Side-chain edits in a minibinder against a bacterial SCP2 domain

The starting design is a 68-residue helical minibinder that lays its first two helices against a bacterial SCP2 domain-containing protein.

Target: MAVDIQKLFNEEVPSKIAKNPDGAKAIGGKYQFDITGEGGGQWFLDLNAASAQAGNPGGADVTITISSTDFQKLYENPQANGMQLYFAGKLKFVGNQMLAMKLNKLFEL

Starting design: MSAKEFVRAVKEGIKEAVKEGRDEEEVERRLKEVLEMFKEAEDDEEYREAYRQMKSLERLVKELYRSQ

This is the structural model for those sequences.
């Protein structure tokens, strides 16, 4: 099942954070998502402040780079597909890689 | 995710990377990064065993590349 990345980051994630700010703060961290290819974009999530925005304001603890096509696989099952994408060089982390292990919790809010 | 499930995901990720012809040094570096993440986990017998299993994957990587 394909996910609409624009809708996910522009509408669903901000809504989930707003509905559960304590859950977002429990995950914590500042995440920059750089999603390449068609349907992609840049998004910055500050889970410590329970906020989300489009763009790249800087200051992220971890920058996550992935193509829009590969993001579909990541979103379907972050735990199972994340490591496969990571070792294949299709999912890249720059910065605090331990925060990347919390991606499944972010998408489960 | 259980530690056992995580070890399986790491092992499958390595096998796919080798199958795709990724550079051995890059795969070894990524495995080292995963191991470092696990060393910071709270101590738990299940997680200690998972760490040992993942540590053994360093040899698996070398063996898979030697067979190419």
């Amino acid at each position: 099942m394909a996910v609409d990345i624009q809708k996910l980051f522009n509408e669903e994630v901000p809504s989930k954070i707003a509905k559960n700010p304590d859950g977002a703060k429990a995950i914590g961290g500042k995440y920059q998502f750089d999603i390449t290819g068609e349907g992609g974009g840049q998004w910055f999530l500050d889970l410590n402040a329970a906020s989300a925005q489009a763009g790249n304001p800087g200051g992220a603890d971890v920058t996550i780079t992935i193509s829009s096509t590969d993001f579909q696989k990541l979103y379907e099952n972050p735990q199972a597909n994340g490591m496969q994408l990571y070792f294949a060089g299709k999912l890249k982390f720059v910065g605090n890689q331990m925060l990347a292990m919390k991606l499944n919790k972010l998408f489960e809010l | 995710m259980s530690a056992k499930e995580f070890v399986r995901a790491v092992k499958e990720g390595i096998k796919e990377a080798v199958k795709e012809g990724r550079d051995e040094e890059e795969v070894e570096r990524r495995l080292k990064e995963v191991l470092e993440m696990f060393k910071e986990a709270e101590d738990d017998e299940e997680y200690r065993e998972a760490y040992r299993q993942m540590k053994s994957l360093e040899r698996l990587v070398k063996e898979l590349y030697r067979s190419q």

Binder Val10, Ile14, Ala17, Leu31 and Val34 gather around target Phe87, while binder Phe6, Ala9 and Val10 cover target Met83. Binder Arg22 hydrogen-bonds to the backbone of target Ala88, and binder Arg30 and Glu33 to target Tyr86. Binder Met37 and Glu40 reach the target helix carrying Gln97, Met98 and Met101. Throughout, residues numbered 79 or higher are the target's, and lower numbers are the binder's.

Every structure here is predicted, and each effect reflects a model's rating of the interface rather than a measurement. Each design is built on and compared with the best so far, called the reference.

1. K15E with V27I leaves computed binding about the same. Position 15 has no steady target contact with either charge, and Ile27 only grazes Phe87, as valine does. The starting design remains the reference.

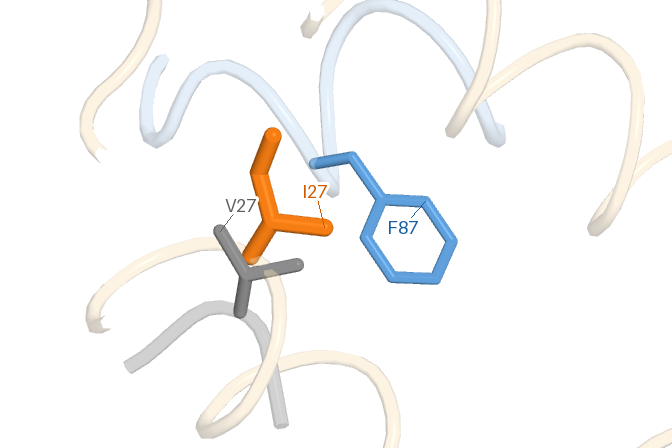
V27I beside target Phe87, with the old side chain in gray, the new one in orange and target residues in blue. Here and below, any dashes link polar atoms that lie close in one sampled model; some don't hold up in repeat predictions, and the text doesn't count them.

2. G13F, A17V and L31K give a far poorer predicted binder, with no reliable placement on the target. In the reference, Gly13 lies close to Met83, Gln84 and Phe87, and Ala17 and Leu31 both touch Phe87. A phenyl ring may not fit where glycine sits, but these edits cannot be separated.

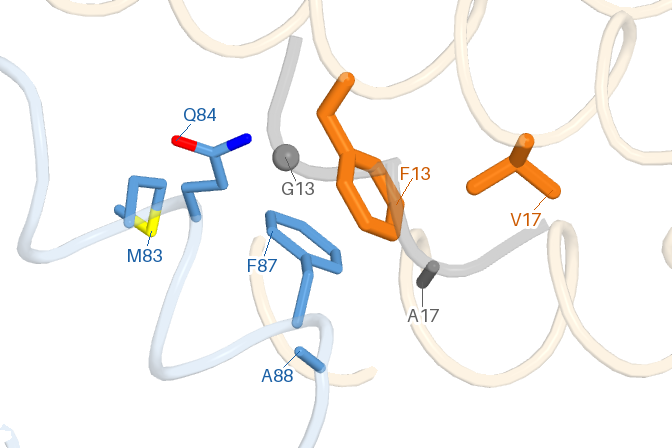
G13F and A17V with target Met83, Gln84, Phe87 and Ala88.

3. With E16V and M37V, computed binding goes up. Val16 meets Gln84, where glutamate has no steady contact. Val37 keeps methionine's contacts with Gln97 and Met101 and adds Met98, so a compact hydrophobic group seems to suit this methionine-rich patch. Either edit could be responsible, and both enter the reference.

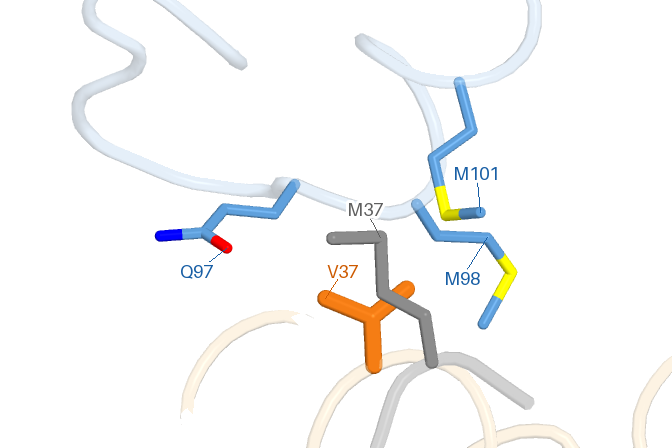
M37V with target Gln97, Met98 and Met101.

4. E12Q plus R30Y is expected to reduce affinity sharply, and the model cannot dock the binder with confidence. Glu12 only skims Gln84, whereas Arg30 lies along Tyr86 and Phe87 and makes a backbone hydrogen bond with Tyr86. Replacing that flexible chain with a rigid ring is the likelier cause.

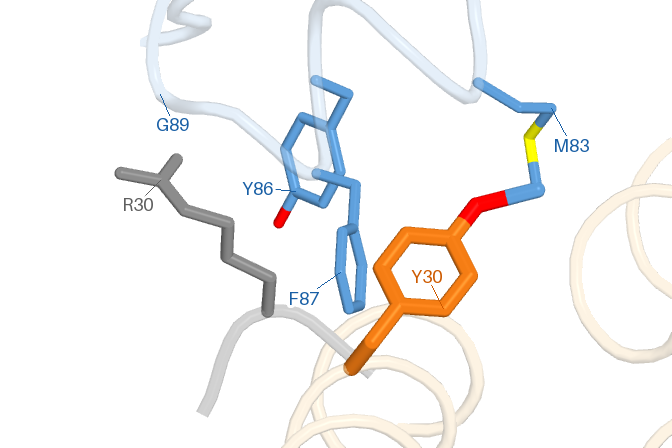
R30Y with target Met83, Tyr86, Phe87 and Gly89.

5. R30M and F38W make little difference to computed binding. Met30 preserves arginine's packing against Tyr86 and Phe87 and the backbone hydrogen bond, while Trp38 touches Met101 as phenylalanine does. This suggests that a long, flexible chain matters more at position 30 than a positive charge. Neither edit is kept.

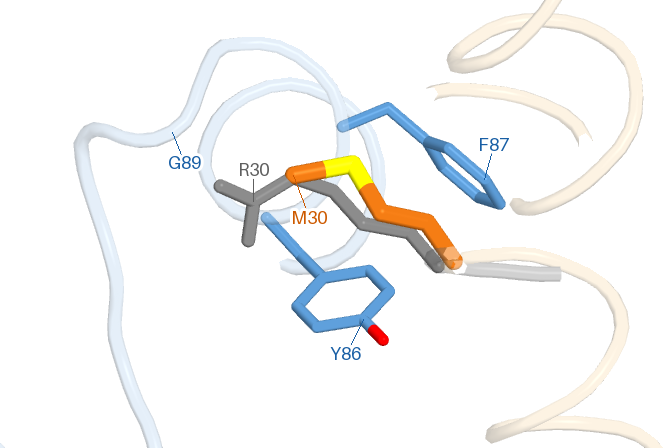
R30M with target Tyr86, Phe87 and Gly89.

6. After V10W, I14Y and V34I, computed binding goes down steeply and no dependable complex emerges. The original residues sit in the middle of the interface: Val10 against Met83 and Phe87, Ile14 against Phe87, and Val34 against Tyr86. Enlarging them all at once probably overfills the space that receives the target's side chains.

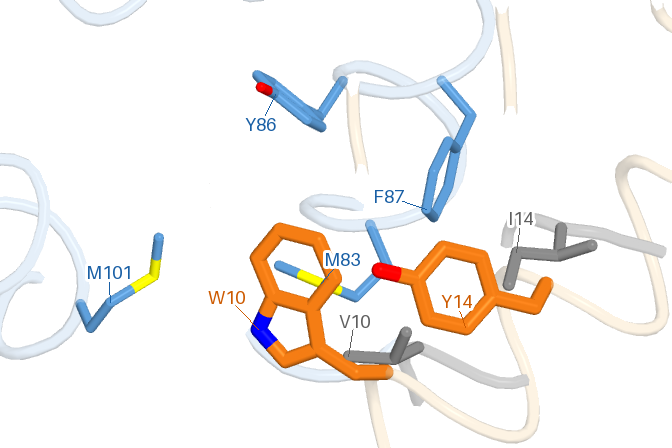
V10W and I14Y with target Met83, Tyr86, Phe87 and Met101.

7. The design with F6W, G13S and V27M is predicted to bind more tightly. Trp6 retains Met83 and Met101 and extends to Gln79. Ser13 turns glycine's faint contacts with Met83, Gln84 and Phe87 into real packing, and hydrogen-bonds to the Gln84 backbone. Met27 reaches Phe87, which valine only brushes. Each edit plausibly fills a gap, and although Val16 loses Gln84, this becomes the reference.

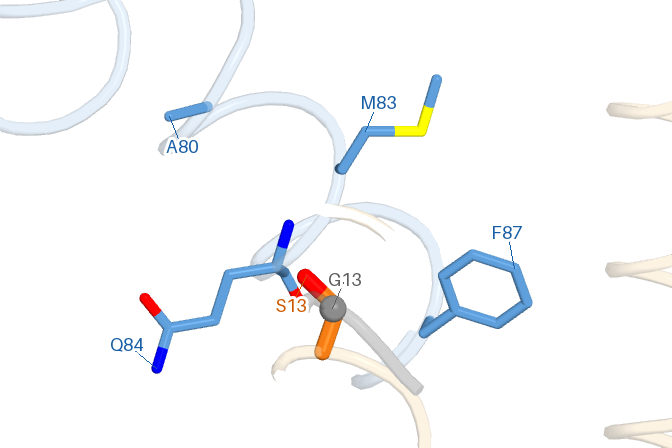
G13S with target Ala80, Met83, Gln84 and Phe87.

8. W6H and R30W yield a much poorer predicted binder that has no trustworthy binding position. Histidine is smaller and more polar than the tryptophan spanning Gln79, Met83 and Met101. Trp30 cannot reproduce arginine's reach to the backbone of Tyr86 and Phe87 in the same way. An aromatic at position 30 again accompanies a collapse, though again with a second edit present.

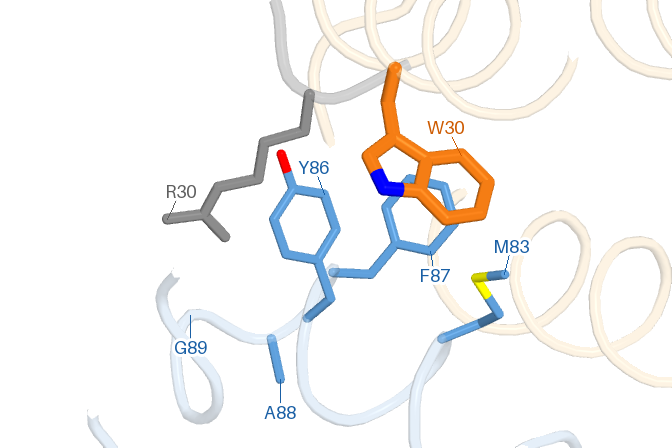
R30W with target Met83, Tyr86, Phe87, Ala88 and Gly89.

9. A9W with V34M is expected to reduce affinity. Trp9 touches only Ala80, as alanine does, and Met34 has valine's partners, Met83, Tyr86 and Phe87. Meanwhile, Ser13 loses its packing with Phe87, and Arg30 its hydrogen bond to that residue's backbone. The extra bulk may disturb the fit without reaching anything new.

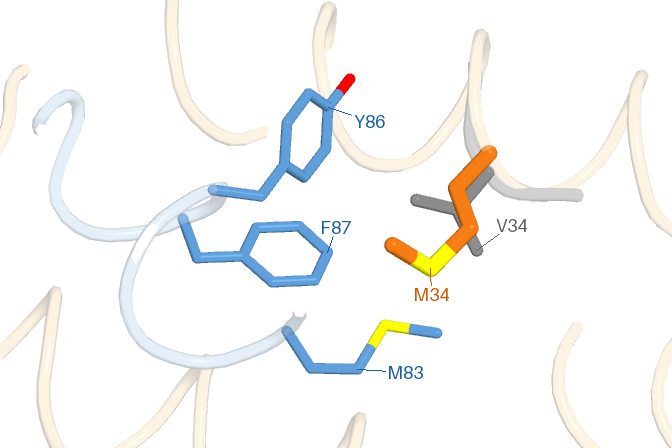
V34M with target Met83, Tyr86 and Phe87.

10. With M1Q, S13V and Y47L, computed binding goes down a long way. Gln1 lets go of Gln79. Val13 lacks the hydroxyl to bond with the Gln84 backbone and also loses Met83, while Ile14 and Ala17 come off Phe87, as if the branched side chain wedged helix 1 away. Leu47 settles against Met98 and Met101, and Glu46 gains a salt bridge with Lys105, but these do not compensate.

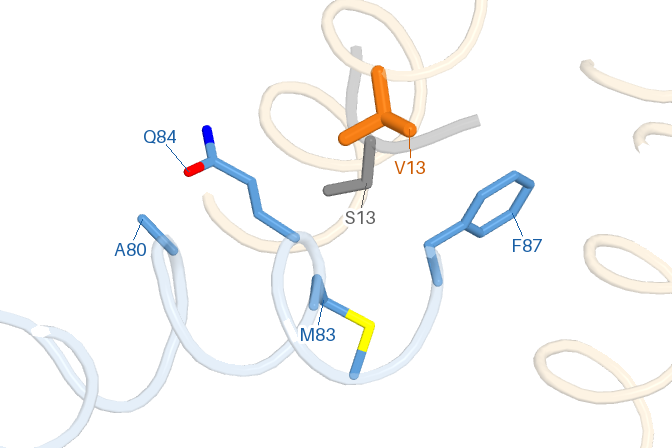
S13V with target Ala80, Met83, Gln84 and Phe87.

11. W6F, alone, is predicted to bind more weakly. Phenylalanine holds on to Met83 but no longer reaches Gln79 or Met101. This reversal isolates one edit from design 7 and shows that tryptophan contributes, probably because its broader ring bridges two target helices.

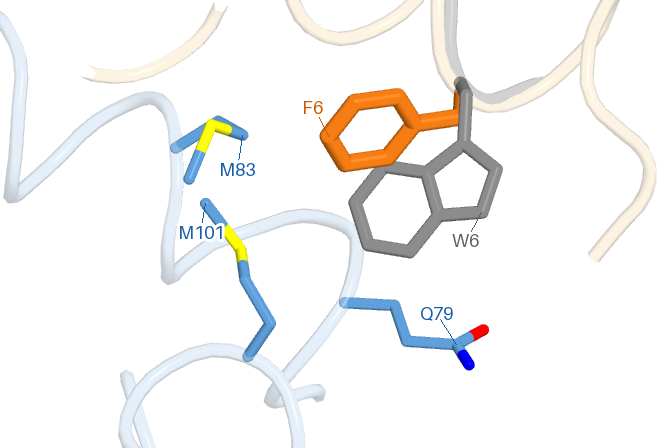
W6F with target Gln79, Met83 and Met101.

12. M27L gives a poorer predicted binder. Leucine still touches Phe87, and the only loss is the distant contact between Ala9 and Ala80, so the contacts do not really explain the result. Methionine's unbranched chain may simply fit the ring more closely.

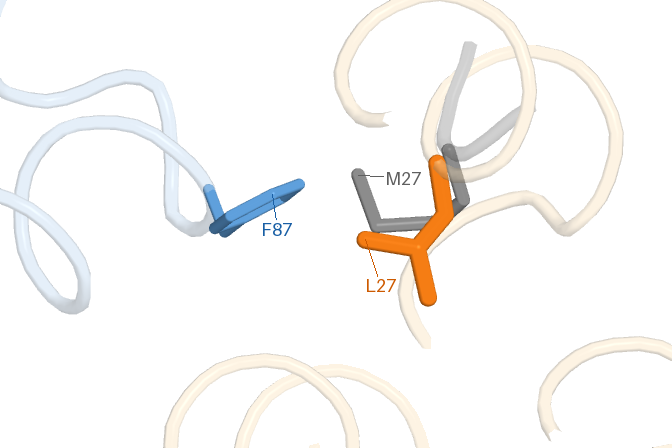
M27L beside target Phe87.

13. V10D, R22H and V37H are expected to reduce affinity greatly, and the model finds no convincing arrangement for the complex. Asp10 would bury a charge where valine meets Met83 and Phe87. His37 puts a polar ring where valine meets Gln97, Met98 and Met101, and His22 replaces a contact with Ala88. The buried charge is a strong suspect, though it is not tested alone.

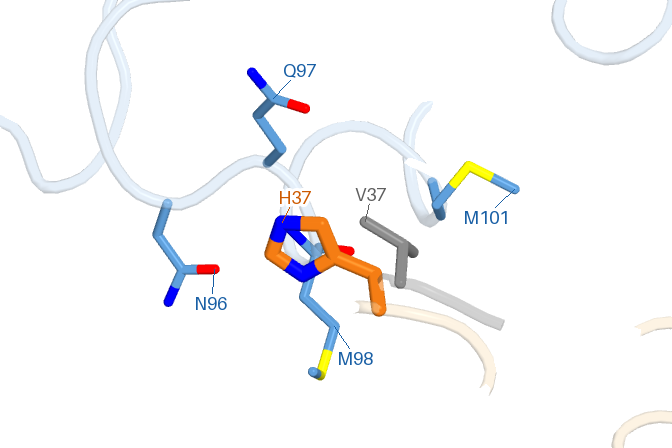
V37H, laid onto the earlier design's pose, with target Asn96, Gln97, Met98 and Met101.

14. With A17M, computed binding goes down. Methionine keeps Phe87 and adds Ala88, but Ile14 loses Phe87 and Ala9 loses Ala80. The longer side chain seems to prop helix 1 away from the target, so a new contact is not necessarily a net gain.

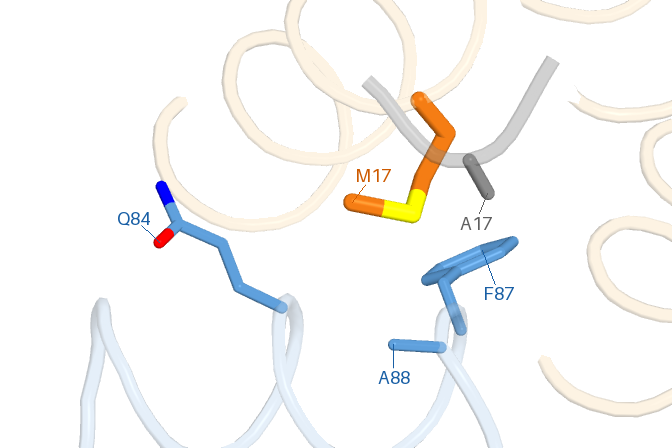
A17M with target Gln84, Phe87 and Ala88.

15. V10A, L31K and E33M leave predicted affinity essentially unchanged. Ala10 keeps Met83 but loses Phe87, and Lys31 only skims the ring that leucine rests against. Met33 replaces glutamate's hydrogen bonds to Tyr86 and Gln97 with packing against both. Gains may offset losses here, and L31K looks unlikely to explain design 2 by itself. The reference stays.

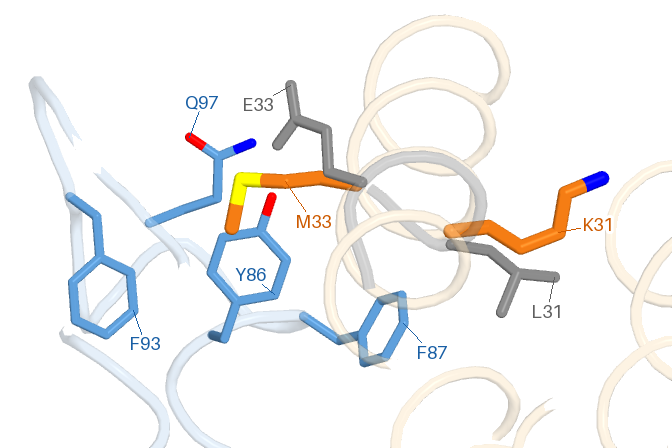
E33M and L31K with target Tyr86, Phe87, Phe93 and Gln97.

16. A9L is expected to enhance affinity. Leucine keeps alanine's contact with Ala80 and adds Met83, which tryptophan does not manage in design 9. A medium-sized aliphatic chain appears to match this nonpolar surface, even though Arg30 loses a hydrogen bond to the Tyr86 backbone. Leu9 is carried forward.

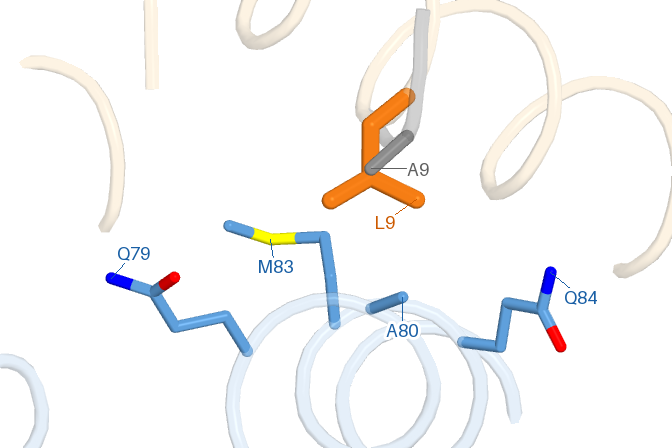
A9L with target Gln79, Ala80, Met83 and Gln84.

17. R22V and E26D produce a better predicted binder. In the loop after helix 1, Val22 trades arginine's hydrogen bond to the Ala88 backbone for nonpolar contact with that residue. Position 26 has no steady target contact before or after. Valine may suit the small alanine, and removing a positive charge near Lys90 could help, but an indirect effect of Asp26 is also possible. Both edits join the reference.

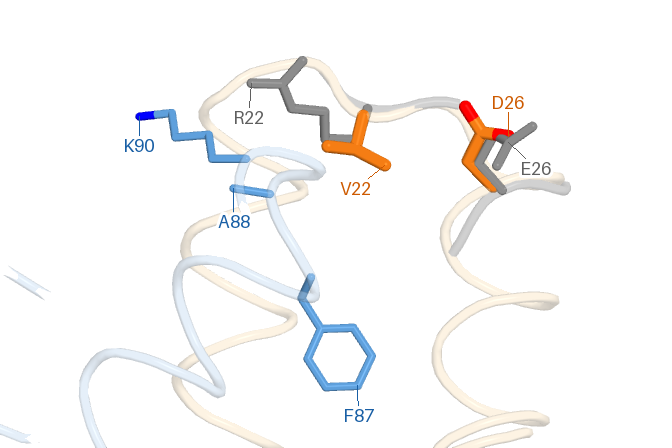
R22V and E26D with target Phe87, Ala88 and Lys90.

18. A3P has no clear effect on computed binding. Neither residue makes steady contact with the target, and proline is often tolerated in a helix's first turn. Met1 slips off Gln79 at no evident cost, and the edit is not adopted.

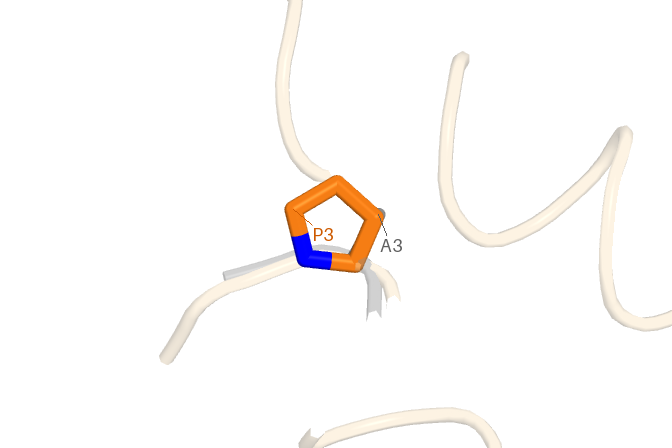
A3P, with no target residue close enough to be drawn.

19. The design with E20Y, M27H and A41L is predicted to bind far more weakly. Tyr20 gains packing with Ala88 and Lys90, and Leu41 with Met98, where the old residues hardly touch. His27, however, largely gives up methionine's contact with Phe87. Since even leucine is poorer there, this polar ring is a plausible cause, although the other edits may share the blame.

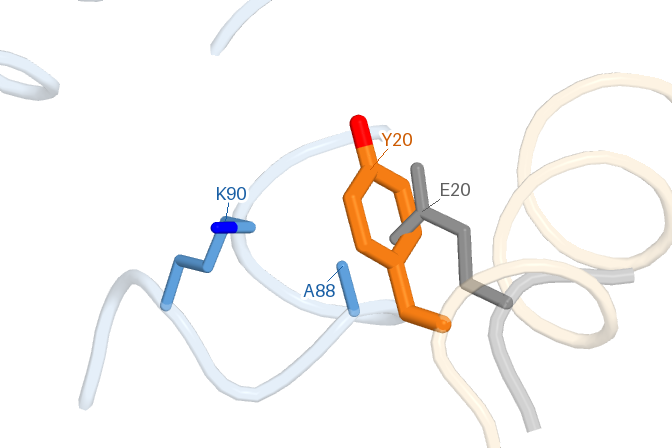
E20Y with target Ala88 and Lys90.

The best overall is design 17, which carries F6W, A9L, G13S, E16V, R22V, E26D, V27M and M37V. It is a far better predicted binder than the starting design, and its interface is modelled with confidence.

Final design: MSAKEWVRLVKESIKVAVKEGVDEEDMERRLKEVLEVFKEAEDDEEYREAYRQMKSLERLVKELYRSQ

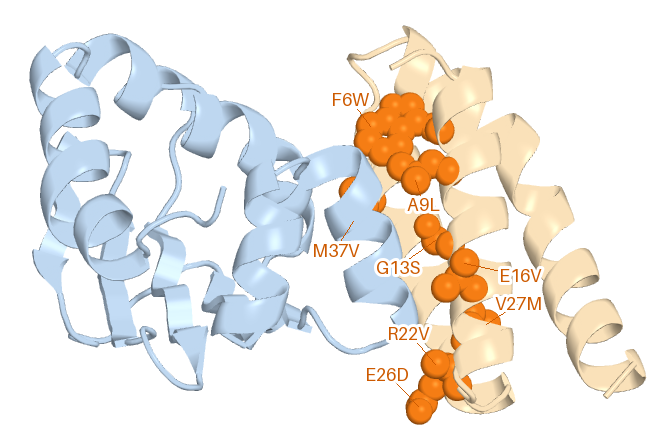
The whole final complex, with the target in pale blue, the binder in pale orange and side chains that differ from the start as orange spheres.

The predictions favor a close, mostly hydrophobic fit around target Phe87 and Met83. Single edits give the firmest preferences: tryptophan at binder position 6 to span Gln79, Met83 and Met101, leucine at 9 over Ala80 and Met83, a small alanine at 17, and methionine at 27 against Phe87. Combined edits point to serine at 13 to bond with the Gln84 backbone, valine at 22 beside Ala88, and valine at 37 against Met98 and Met101. Modest aliphatic residues at 10, 14 and 34 complete the center. Along Tyr86, position 30 suits a long, flexible arginine or methionine, and 33 accepts glutamate or methionine.

The predictions argue against extra bulk at 17 and, less directly, against large rings at 9, 10, 13, 14 and 30, branching at 13, a buried charge at 10, and histidine on the hydrophobic contacts at 6, 27 and 37. New contacts at the rim do not appear to make up for loosening the fit around Phe87.